Designing a Helical Minibinder for a BLOC-1-Related Protein

How can a small protein grip a long surface where oily side chains lie next to charged ones? Covering the oily groups sheds water, but every charge along the way needs either water or a suitable partner. That is the problem posed by our target, the BLOC-1-related complex subunit 6 C-terminal helix domain-containing protein from flowering plants (Mesangiospermae). Structures and binding effects here all come from computation, not experiment.

The target: MDHEDQKCHSQDQDKLIEEQDKDSLSASLPMLTDRSGQDNTGERPMPNQTDIVKALEVVERDSVAIAESFTSLFASLRLALSEVTSCSTDHMQCFNDAAGRLQESVLDAATKGNRYINSCLRLNEEMKGMESLATQLKILRRNVDALDSAVNKLVRLP

The starting binder, 78 residues with two helices: MDEELKELLEELYEEISESAEVNDKIIDTLKRIEKAAGDGDDDDSEEIKAKAKRIIKIFEAIKKDLEEMMALIEEVLS

Structure prediction before any mutation:
Amino acid sequence: MDHEDQKCHSQDQDKLIEEQDKDSLSASLPMLTDRSGQDNTGERPMPNQTDIVKALEVVERDSVAIAESFTSLFASLRLALSEVTSCSTDHMQCFNDAAGRLQESVLDAATKGNRYINSCLRLNEEMKGMESLATQLKILRRNVDALDSAVNKLVRLP
Amino acid sequence: MDEELKELLEELYEEISESAEVNDKIIDTLKRIEKAAGDGDDDDSEEIKAKAKRIIKIFEAIKKDLEEMMALIEEVLS
């Protein structure tokens, strides 16, 4: 009973981790927008090169975090798929090999069936992780597009 | 292969493929930023180019992971 409750708790922790990853990324680049919002005075304040450098620092930080998360996701996915593939290929055929051991062979097949189901549930958790990273990547794309717009304005001004 | 597993893997593959497209667009946009900064000779222009190059390498590493995940899923689905 307590072990089953711990498993449910782990699922809730995984969701919390995904929410925290989203919250840690910058949703926008305020250094690029603050200068545009202050252009009420007549001179057209534009993001300067220093503002673009600062924005690139934020994008670099967020990019490193996302890359580390993808590395972890790939490692976890590789292990989960290896288990699913091994279980479905090798251990469905083990029923024939167990003909000489009645009770032990049946229990072994049931145990490997449960491993397969648990590995498939693990793959579903990896899908949730991938969905979170896809969202973070789209946020980062929006920030890179804002940088591109700011750089284009700088080039056009001189 | 179990039909539920197949559907899960196909959904995962689609999400990874869409993220690879977004990743490619980020790389292309960063290359444009690097090129635009290359027209300047001051210290800020060199720093913009250097940061853009580092960030491009980070997204190339992400692209490699995305491609390897797609290849792994394709092998399982085959």

Each trial alters the running best, initially this starting binder. Swapped residues always belong to the binder, and the residues they touch belong to the target.

Trial 1 puts aspartate in place of Val22, isoleucine in place of Leu66 and glycine in place of Glu68. The old residues touch, respectively, Leu137 and Arg141, Phe70, and Phe74. Is this a gain-of-binding variant?

Prediction: yes, and it becomes the running best. Asp22 keeps its neighbours and forms salt bridges with Lys138 and Arg141, Ile66 still meets Phe70, and Gly68 only grazes Phe74. Matching an acid to that basic patch is the likeliest benefit, though the swaps come together.

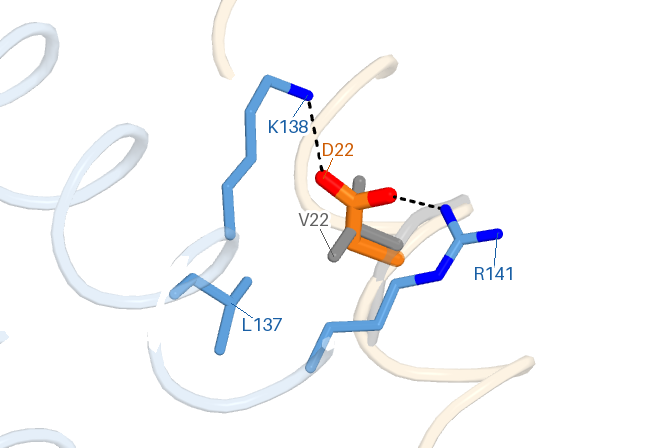
Aspartate in place of Val22 near Leu137, Lys138 and Arg141, with the old side chain gray, the new one orange and target residues blue. Throughout, dashed lines are the polar contacts of just the one model drawn; only those that persist from model to model count as bonds in the text.

Trial 2 tries arginine in place of Ser19, which grazes Ala134 and Leu137; arginine in place of Lys51, which pairs with Glu57; and leucine in place of Ile66, on Phe70. Should we expect a boost?

Prediction: no, expect a decline. Arg51 trades Glu57 for Glu60 as its charge partner, and Leu66 keeps Phe70. Arg19 settles against Ala134 and Leu137, perhaps crowding the binder's Glu15 and Asp22, which lose those contacts.

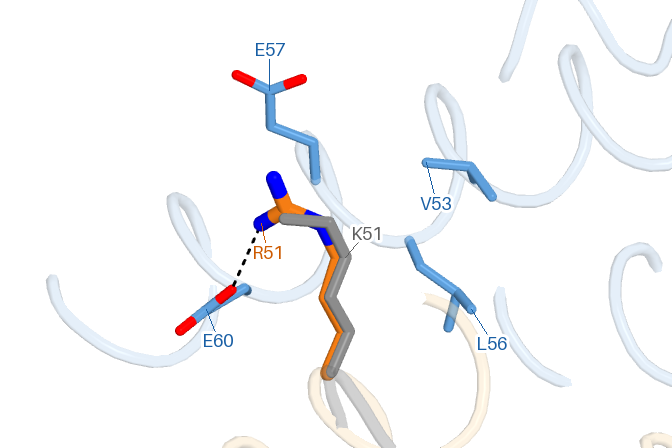
Arginine in place of Lys51, with target Val53, Leu56, Glu57 and Glu60.

Trial 3 brings methionine in place of Leu8, against Leu123, Asn124 and Met127; isoleucine in place of Glu15, against Met130, Glu131 and Ala134; and asparagine in place of Asp65, hydrogen-bonded to Thr71. What happens to affinity?

Prediction: affinity rises, and all three swaps carry forward. Met8 keeps the same partners, Ile15 retains Met130 and Glu131, and Asn65 gives up Thr71 to lie on Phe70 and Phe74. These contacts do not single out a cause.

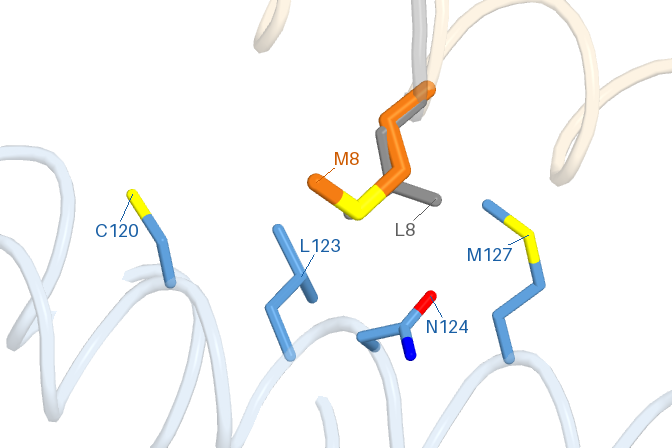
Methionine in place of Leu8, with target Leu123, Asn124 and Met127.

Trial 4 has isoleucine in place of Leu5, on Val84; lysine in place of Thr29, on Val144 and Asp148; and alanine in place of Lys51, which spans Val53, Leu56 and Glu57. Does the target get a stronger partner?

Prediction: no, an equivalent one, so the running best stays. Ile5 adds Tyr116 and Cys120, and Lys29 pairs with Asp145 and Asp148, but Ala51 keeps only Leu56. Gains and losses may cancel.

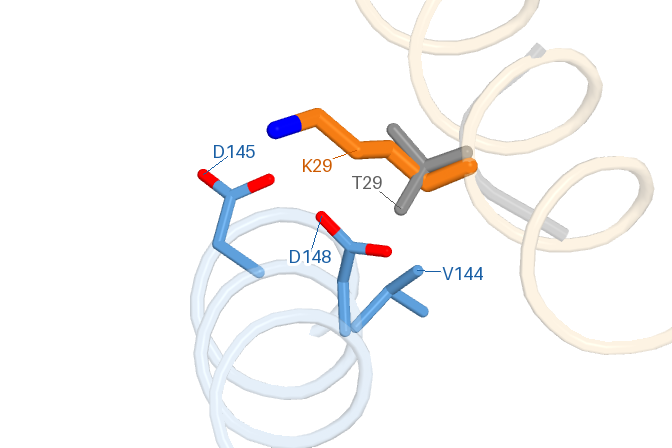
Lysine in place of Thr29, with target Val144, Asp145 and Asp148.

Trial 5 uses glutamate in place of Leu9, on Leu81 and Leu123; leucine in place of Asp22, paired with Lys138 and Arg141; and phenylalanine in place of Met69, among Phe70, Leu73, Phe74 and Leu77. Would you call this a gain of binding?

Prediction: no, it loses binding heavily. The model finds no reliable placement, so there are no new contacts to read. A charge among leucines, lost salt bridges and a rigid ring in a snug site are all plausible causes.

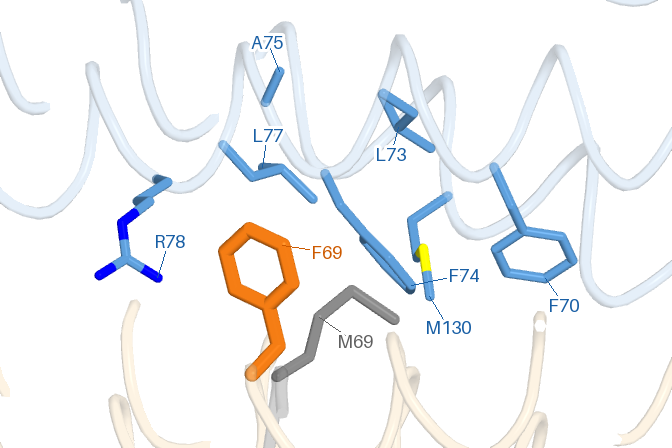
Phenylalanine in place of Met69, with target Phe70, Leu73, Phe74 and Leu77.

Trial 6 puts phenylalanine in place of Leu30, on Val144; methionine in place of Arg32, paired with Asp148; and lysine in place of Val76, on Leu81. Is a boost likely?

Prediction: no, expect a steep decline. Phe30 adds Leu56, Val59 and Leu147, but Met32 has no lasting partner and Lys76 leaves Leu81 for Thr85. The extra packing apparently cannot repay those losses, or the ring itself crowds the interface.

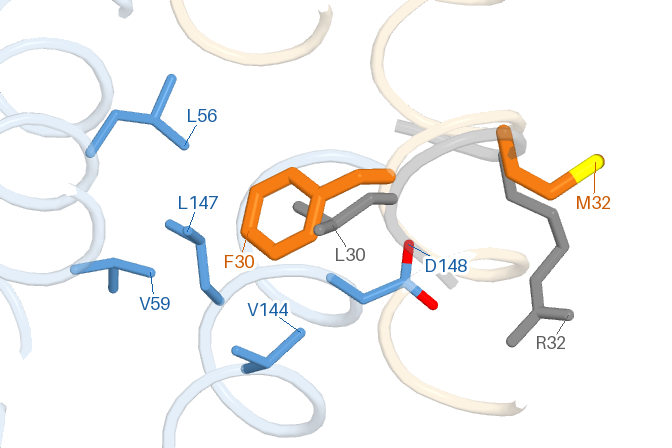
Phenylalanine in place of Leu30 and methionine in place of Arg32, with target Leu56, Val59, Val144, Leu147 and Asp148.

Trial 7 tries isoleucine in place of Asp22 and methionine in place of Ile26, both beside Leu137 and Arg141, with asparagine in place of Ser45, hydrogen-bonded to Gln49. How does affinity respond?

Prediction: it falls sharply. Met26 adds Leu140, while Asn45 loses the hydrogen bond. Ile22 touches Lys138 and Arg141 but cannot balance their charge, which probably matters.

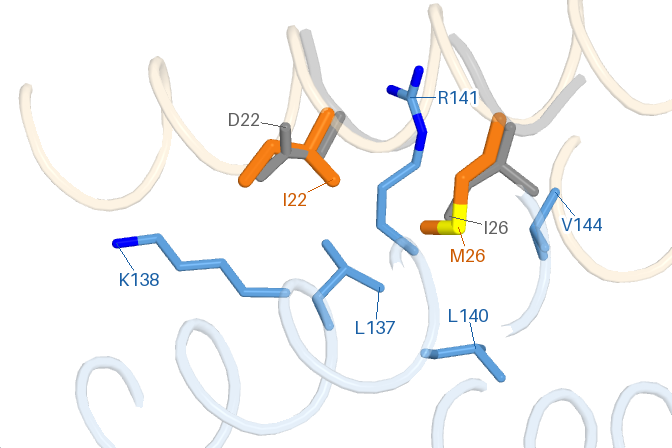
Isoleucine in place of Asp22 and methionine in place of Ile26, with target Leu137, Lys138, Leu140 and Arg141.

Trial 8 brings isoleucine in place of Asp2, hydrogen-bonded to Tyr116; valine in place of Glu11, on Met127; and tryptophan in place of Ile66, on Phe70. Is this a stronger partner?

Prediction: no, a much weaker one. Ile2 lets go of the target, Val11 keeps Met127, and Trp66 adds Phe74 and Met130. Its bulk may shift the helices, since the binder's Leu9 and Lys51 also lose contacts.

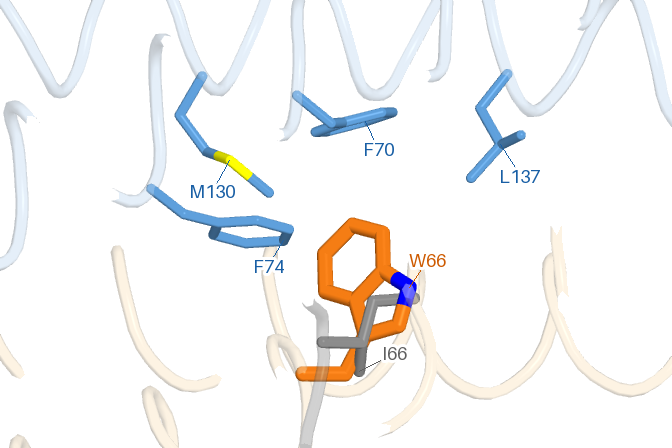
Tryptophan in place of Ile66, with target Phe70, Phe74 and Met130.

Trial 9 has lysine in place of Arg32, paired with Asp148; leucine in place of Phe59, on Ser63, Leu137 and Leu140; and arginine in place of Lys63, which has no regular partner. Does it gain binding?

Prediction: no, binding is neutral, and the swaps are dropped. Lys32 and Leu59 only brush the target, and Arg63 stays free. The binder's Ile26 gains Leu140 and Val144, possibly compensating.

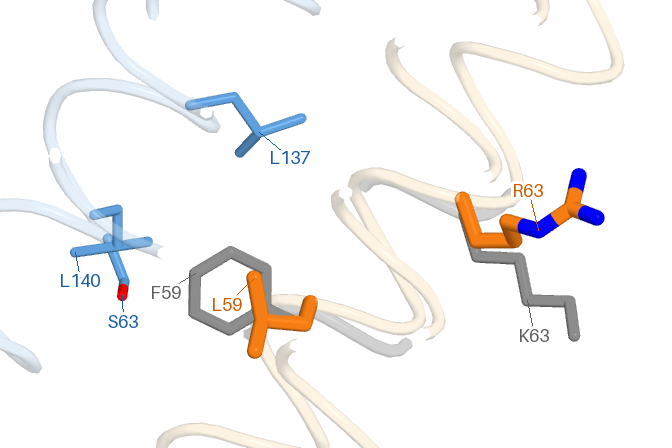
Leucine in place of Phe59 and arginine in place of Lys63, with target Ser63, Leu137 and Leu140.

Trial 10 uses alanine in place of Glu11, on Met127; leucine in place of Ile26, on Leu137 and Arg141; and aspartate in place of Thr29, on Val144 and Asp148. Should we expect a boost?

Prediction: no, expect a large decline. Ala11 nearly loses Met127, and Leu26 adds Val144. Asp29 sits against Asp145 and Asp148, making repulsion the leading suspect.

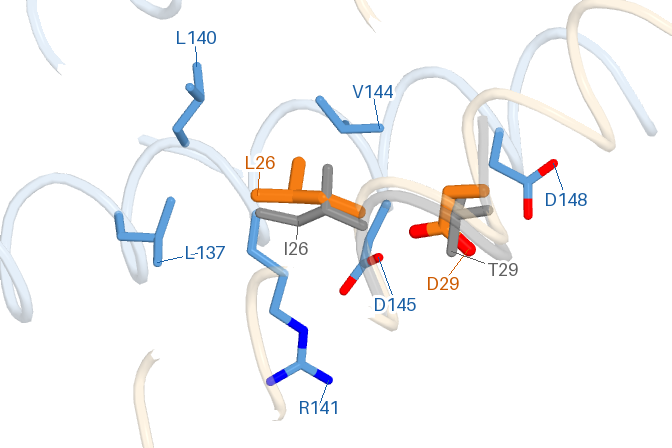
Leucine in place of Ile26 and aspartate in place of Thr29, with target Leu137, Arg141, Val144, Asp145 and Asp148.

Trial 11 puts glutamate in place of Ile15, on Met130 and Glu131; valine in place of Asp22, paired with Lys138 and Arg141; and aspartate in place of Asn65, on Phe70 and Phe74. What happens to affinity?

Prediction: affinity falls a long way. Glu15 regains Ala134 and Asp65 bonds to Thr71 again, but Val22 cannot form salt bridges. Once more, a large loss accompanies removal of that acid.

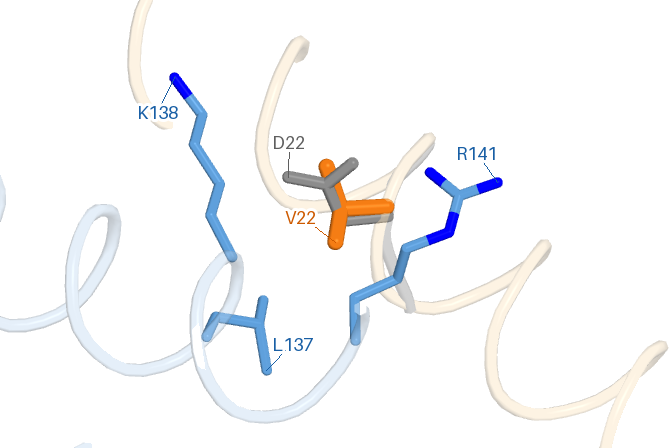
Valine in place of Asp22, with target Leu137, Lys138 and Arg141.

Trial 12 tries glutamate in place of Ile15, on Met130 and Glu131; aspartate in place of Glu18, which skims Lys138; and leucine in place of Ile66, on Phe70. Does this make a stronger partner?

Prediction: no, an equivalent one, which is not kept. Glu15 adds Ala134, Asp18 falls out of reach and Leu66 keeps Phe70. Glu15 and Leu66 thus seem unlikely to explain the losses in trials 11 and 2.

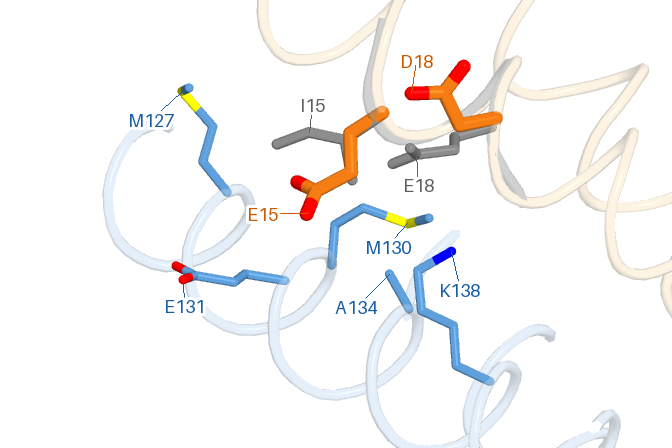
Glutamate in place of Ile15 and aspartate in place of Glu18, with target Met130, Glu131, Ala134 and Lys138.

Trial 13 brings isoleucine in place of Leu5, on Val84; lysine in place of Thr29, on Val144 and Asp148; and histidine in place of Phe59, on Ser63, Leu137 and Leu140. Is this a gain-of-binding variant?

Prediction: yes, and it becomes the running best. Ile5 moves onto Tyr116, Cys120 and Leu123, Lys29 pairs with Asp145 despite nearby Arg141, and His59 hydrogen-bonds to Ser63. Trial 4 shared the first two swaps, so keeping Lys51, adding His59 or both probably make the difference.

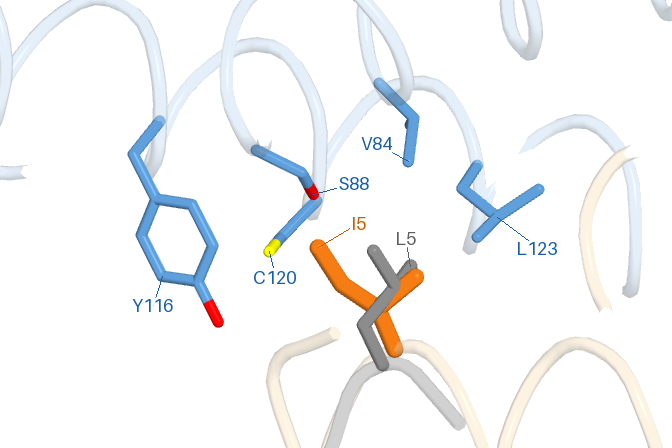
Isoleucine in place of Leu5, with target Val84, Tyr116, Cys120 and Leu123.

Trial 14 has tyrosine in place of Lys51, on Val53, Leu56 and Glu57; asparagine in place of Ile55, on Leu56, Val59 and Glu60; and leucine in place of His59, bonded to Ser63. Is a boost likely?

Prediction: no, expect no change, and the running best stands. Tyr51 keeps its partners and adds Glu60, while Leu59 hardly reaches the target. Asn55 hydrogen-bonds to Ser63 and the Glu60 backbone, perhaps standing in for the histidine.

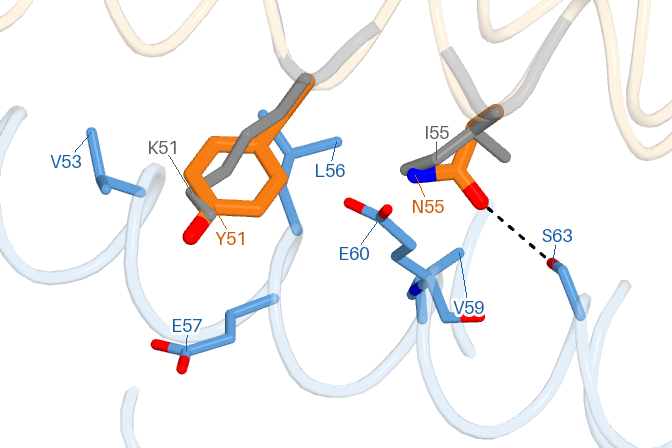
Tyrosine in place of Lys51 and asparagine in place of Ile55, with target Val53, Leu56, Glu57, Val59, Glu60 and Ser63.

Trial 15 uses isoleucine in place of Glu47, on Val53; tryptophan in place of Asn65, on Phe70 and Phe74; and phenylalanine in place of Gly68, just within reach of Phe74. Where does affinity go?

Prediction: it falls steeply. Ile47 keeps Val53, Trp65 bonds to Thr71, and both new rings press on Phe74, possibly crowding it. The binder's Asp44 also loses its hydrogen bond to Thr50.

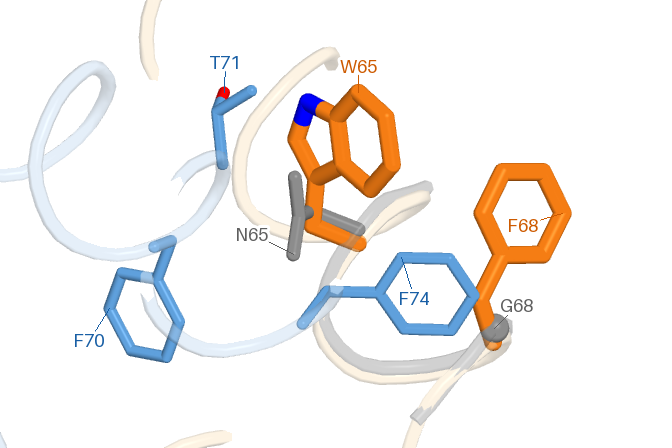
Tryptophan in place of Asn65 and phenylalanine in place of Gly68, with target Phe70, Thr71 and Phe74.

Trial 16 puts tyrosine in place of Arg32, paired with Asp148; threonine in place of Glu47, on Val53; and leucine in place of Gly68, near Phe74. Does the target get a stronger partner?

Prediction: no, a far weaker one. Tyr32 trades the salt bridge for a hydrogen bond to Asn152, Thr47 keeps Val53 and Leu68 meets Phe74. As in trial 15, Glu47 is gone, position 68 is oily and the Thr50 bond is lost, so blame cannot be apportioned.

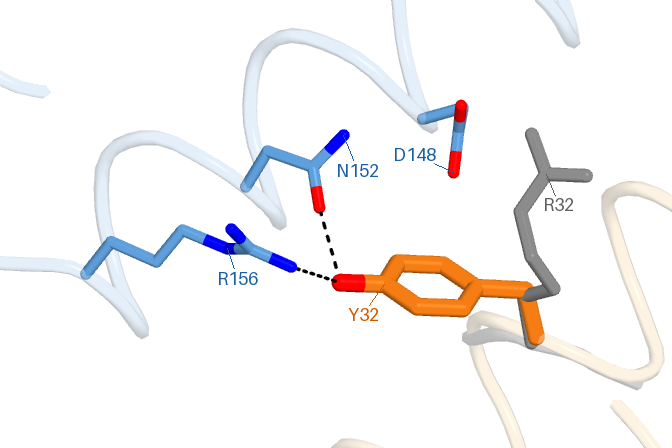
Tyrosine in place of Arg32, with target Asp148 and Asn152.

Trial 17 tries serine in place of Asp2, on Tyr116; aspartate in place of Asn65, on Phe70 and Phe74; and asparagine in place of Gly68, near Phe74. Does it gain binding?

Prediction: no, binding is neutral, so the running best stays. Ser2 keeps Tyr116, Asp65 bonds to Thr71 and Asn68 rests on Phe74. Small polar groups seem acceptable here, which further implicates Val22 in trial 11.

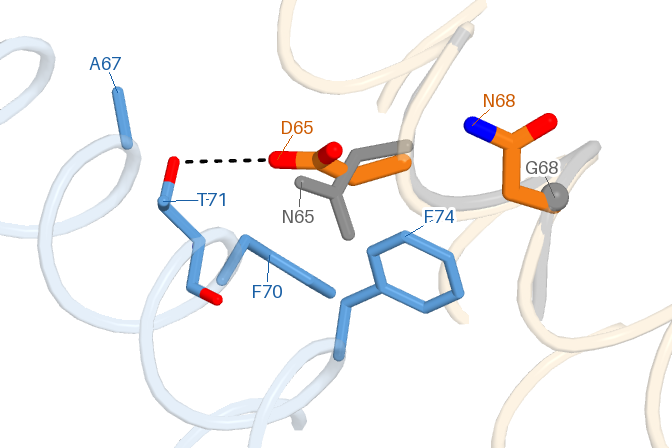
Aspartate in place of Asn65 and asparagine in place of Gly68, with target Phe70, Thr71 and Phe74.

The overall best is the design from trial 13, which also carries the swaps from trials 1 and 3. Its interface is modelled with confidence, and it is predicted to bind far better than the start.

Its sequence: MDEEIKEMLEELYEIISESAEDNDKIIDKLKRIEKAAGDGDDDDSEEIKAKAKRIIKIHEAIKKNIEGMMALIEEVLS

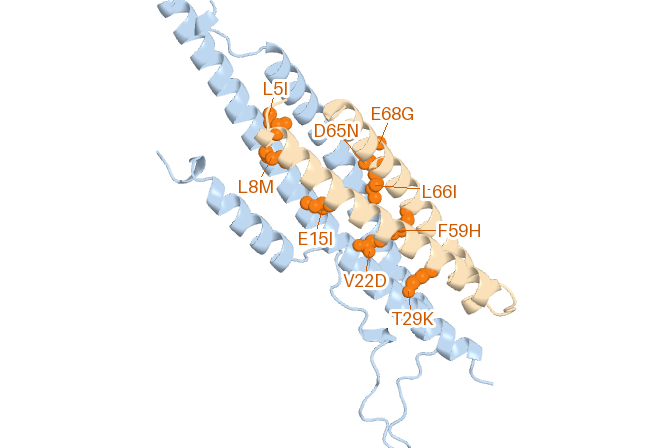
The final complex, with the target pale blue, the binder pale orange and side chains that differ from the start as orange spheres.

So what does this target want? The predictions favor an oily seam along both binder helices. Ile5, Met8, Leu9 and Leu12 cover the target around Leu123 and Met127, while Ile26 and Ile33 cover the stretch from Leu137 to Val151. Ile48 lies on Leu56, and Ile62, Ile66, Met69, Leu72 and Val76 follow the surface from Phe70 to Leu81. Several of these are never varied, so their role is inferred from contacts alone.

Beside the seam, the predictions favor matched charges, most clearly aspartate at binder position 22, facing the target's Lys138 and Arg141. They also favor basic residues at binder positions 29 and 32, near the target's Asp145 and Asp148, a long side chain at 51, and a hydrogen bond to the target's Ser63 from 59 or 55. Since swaps always come in groups, the warnings are inferences: on the binder, avoid an oily residue at 22, an acid at 29, charges at 9 or 76, and added oily bulk at 65, 66, 68 or 69.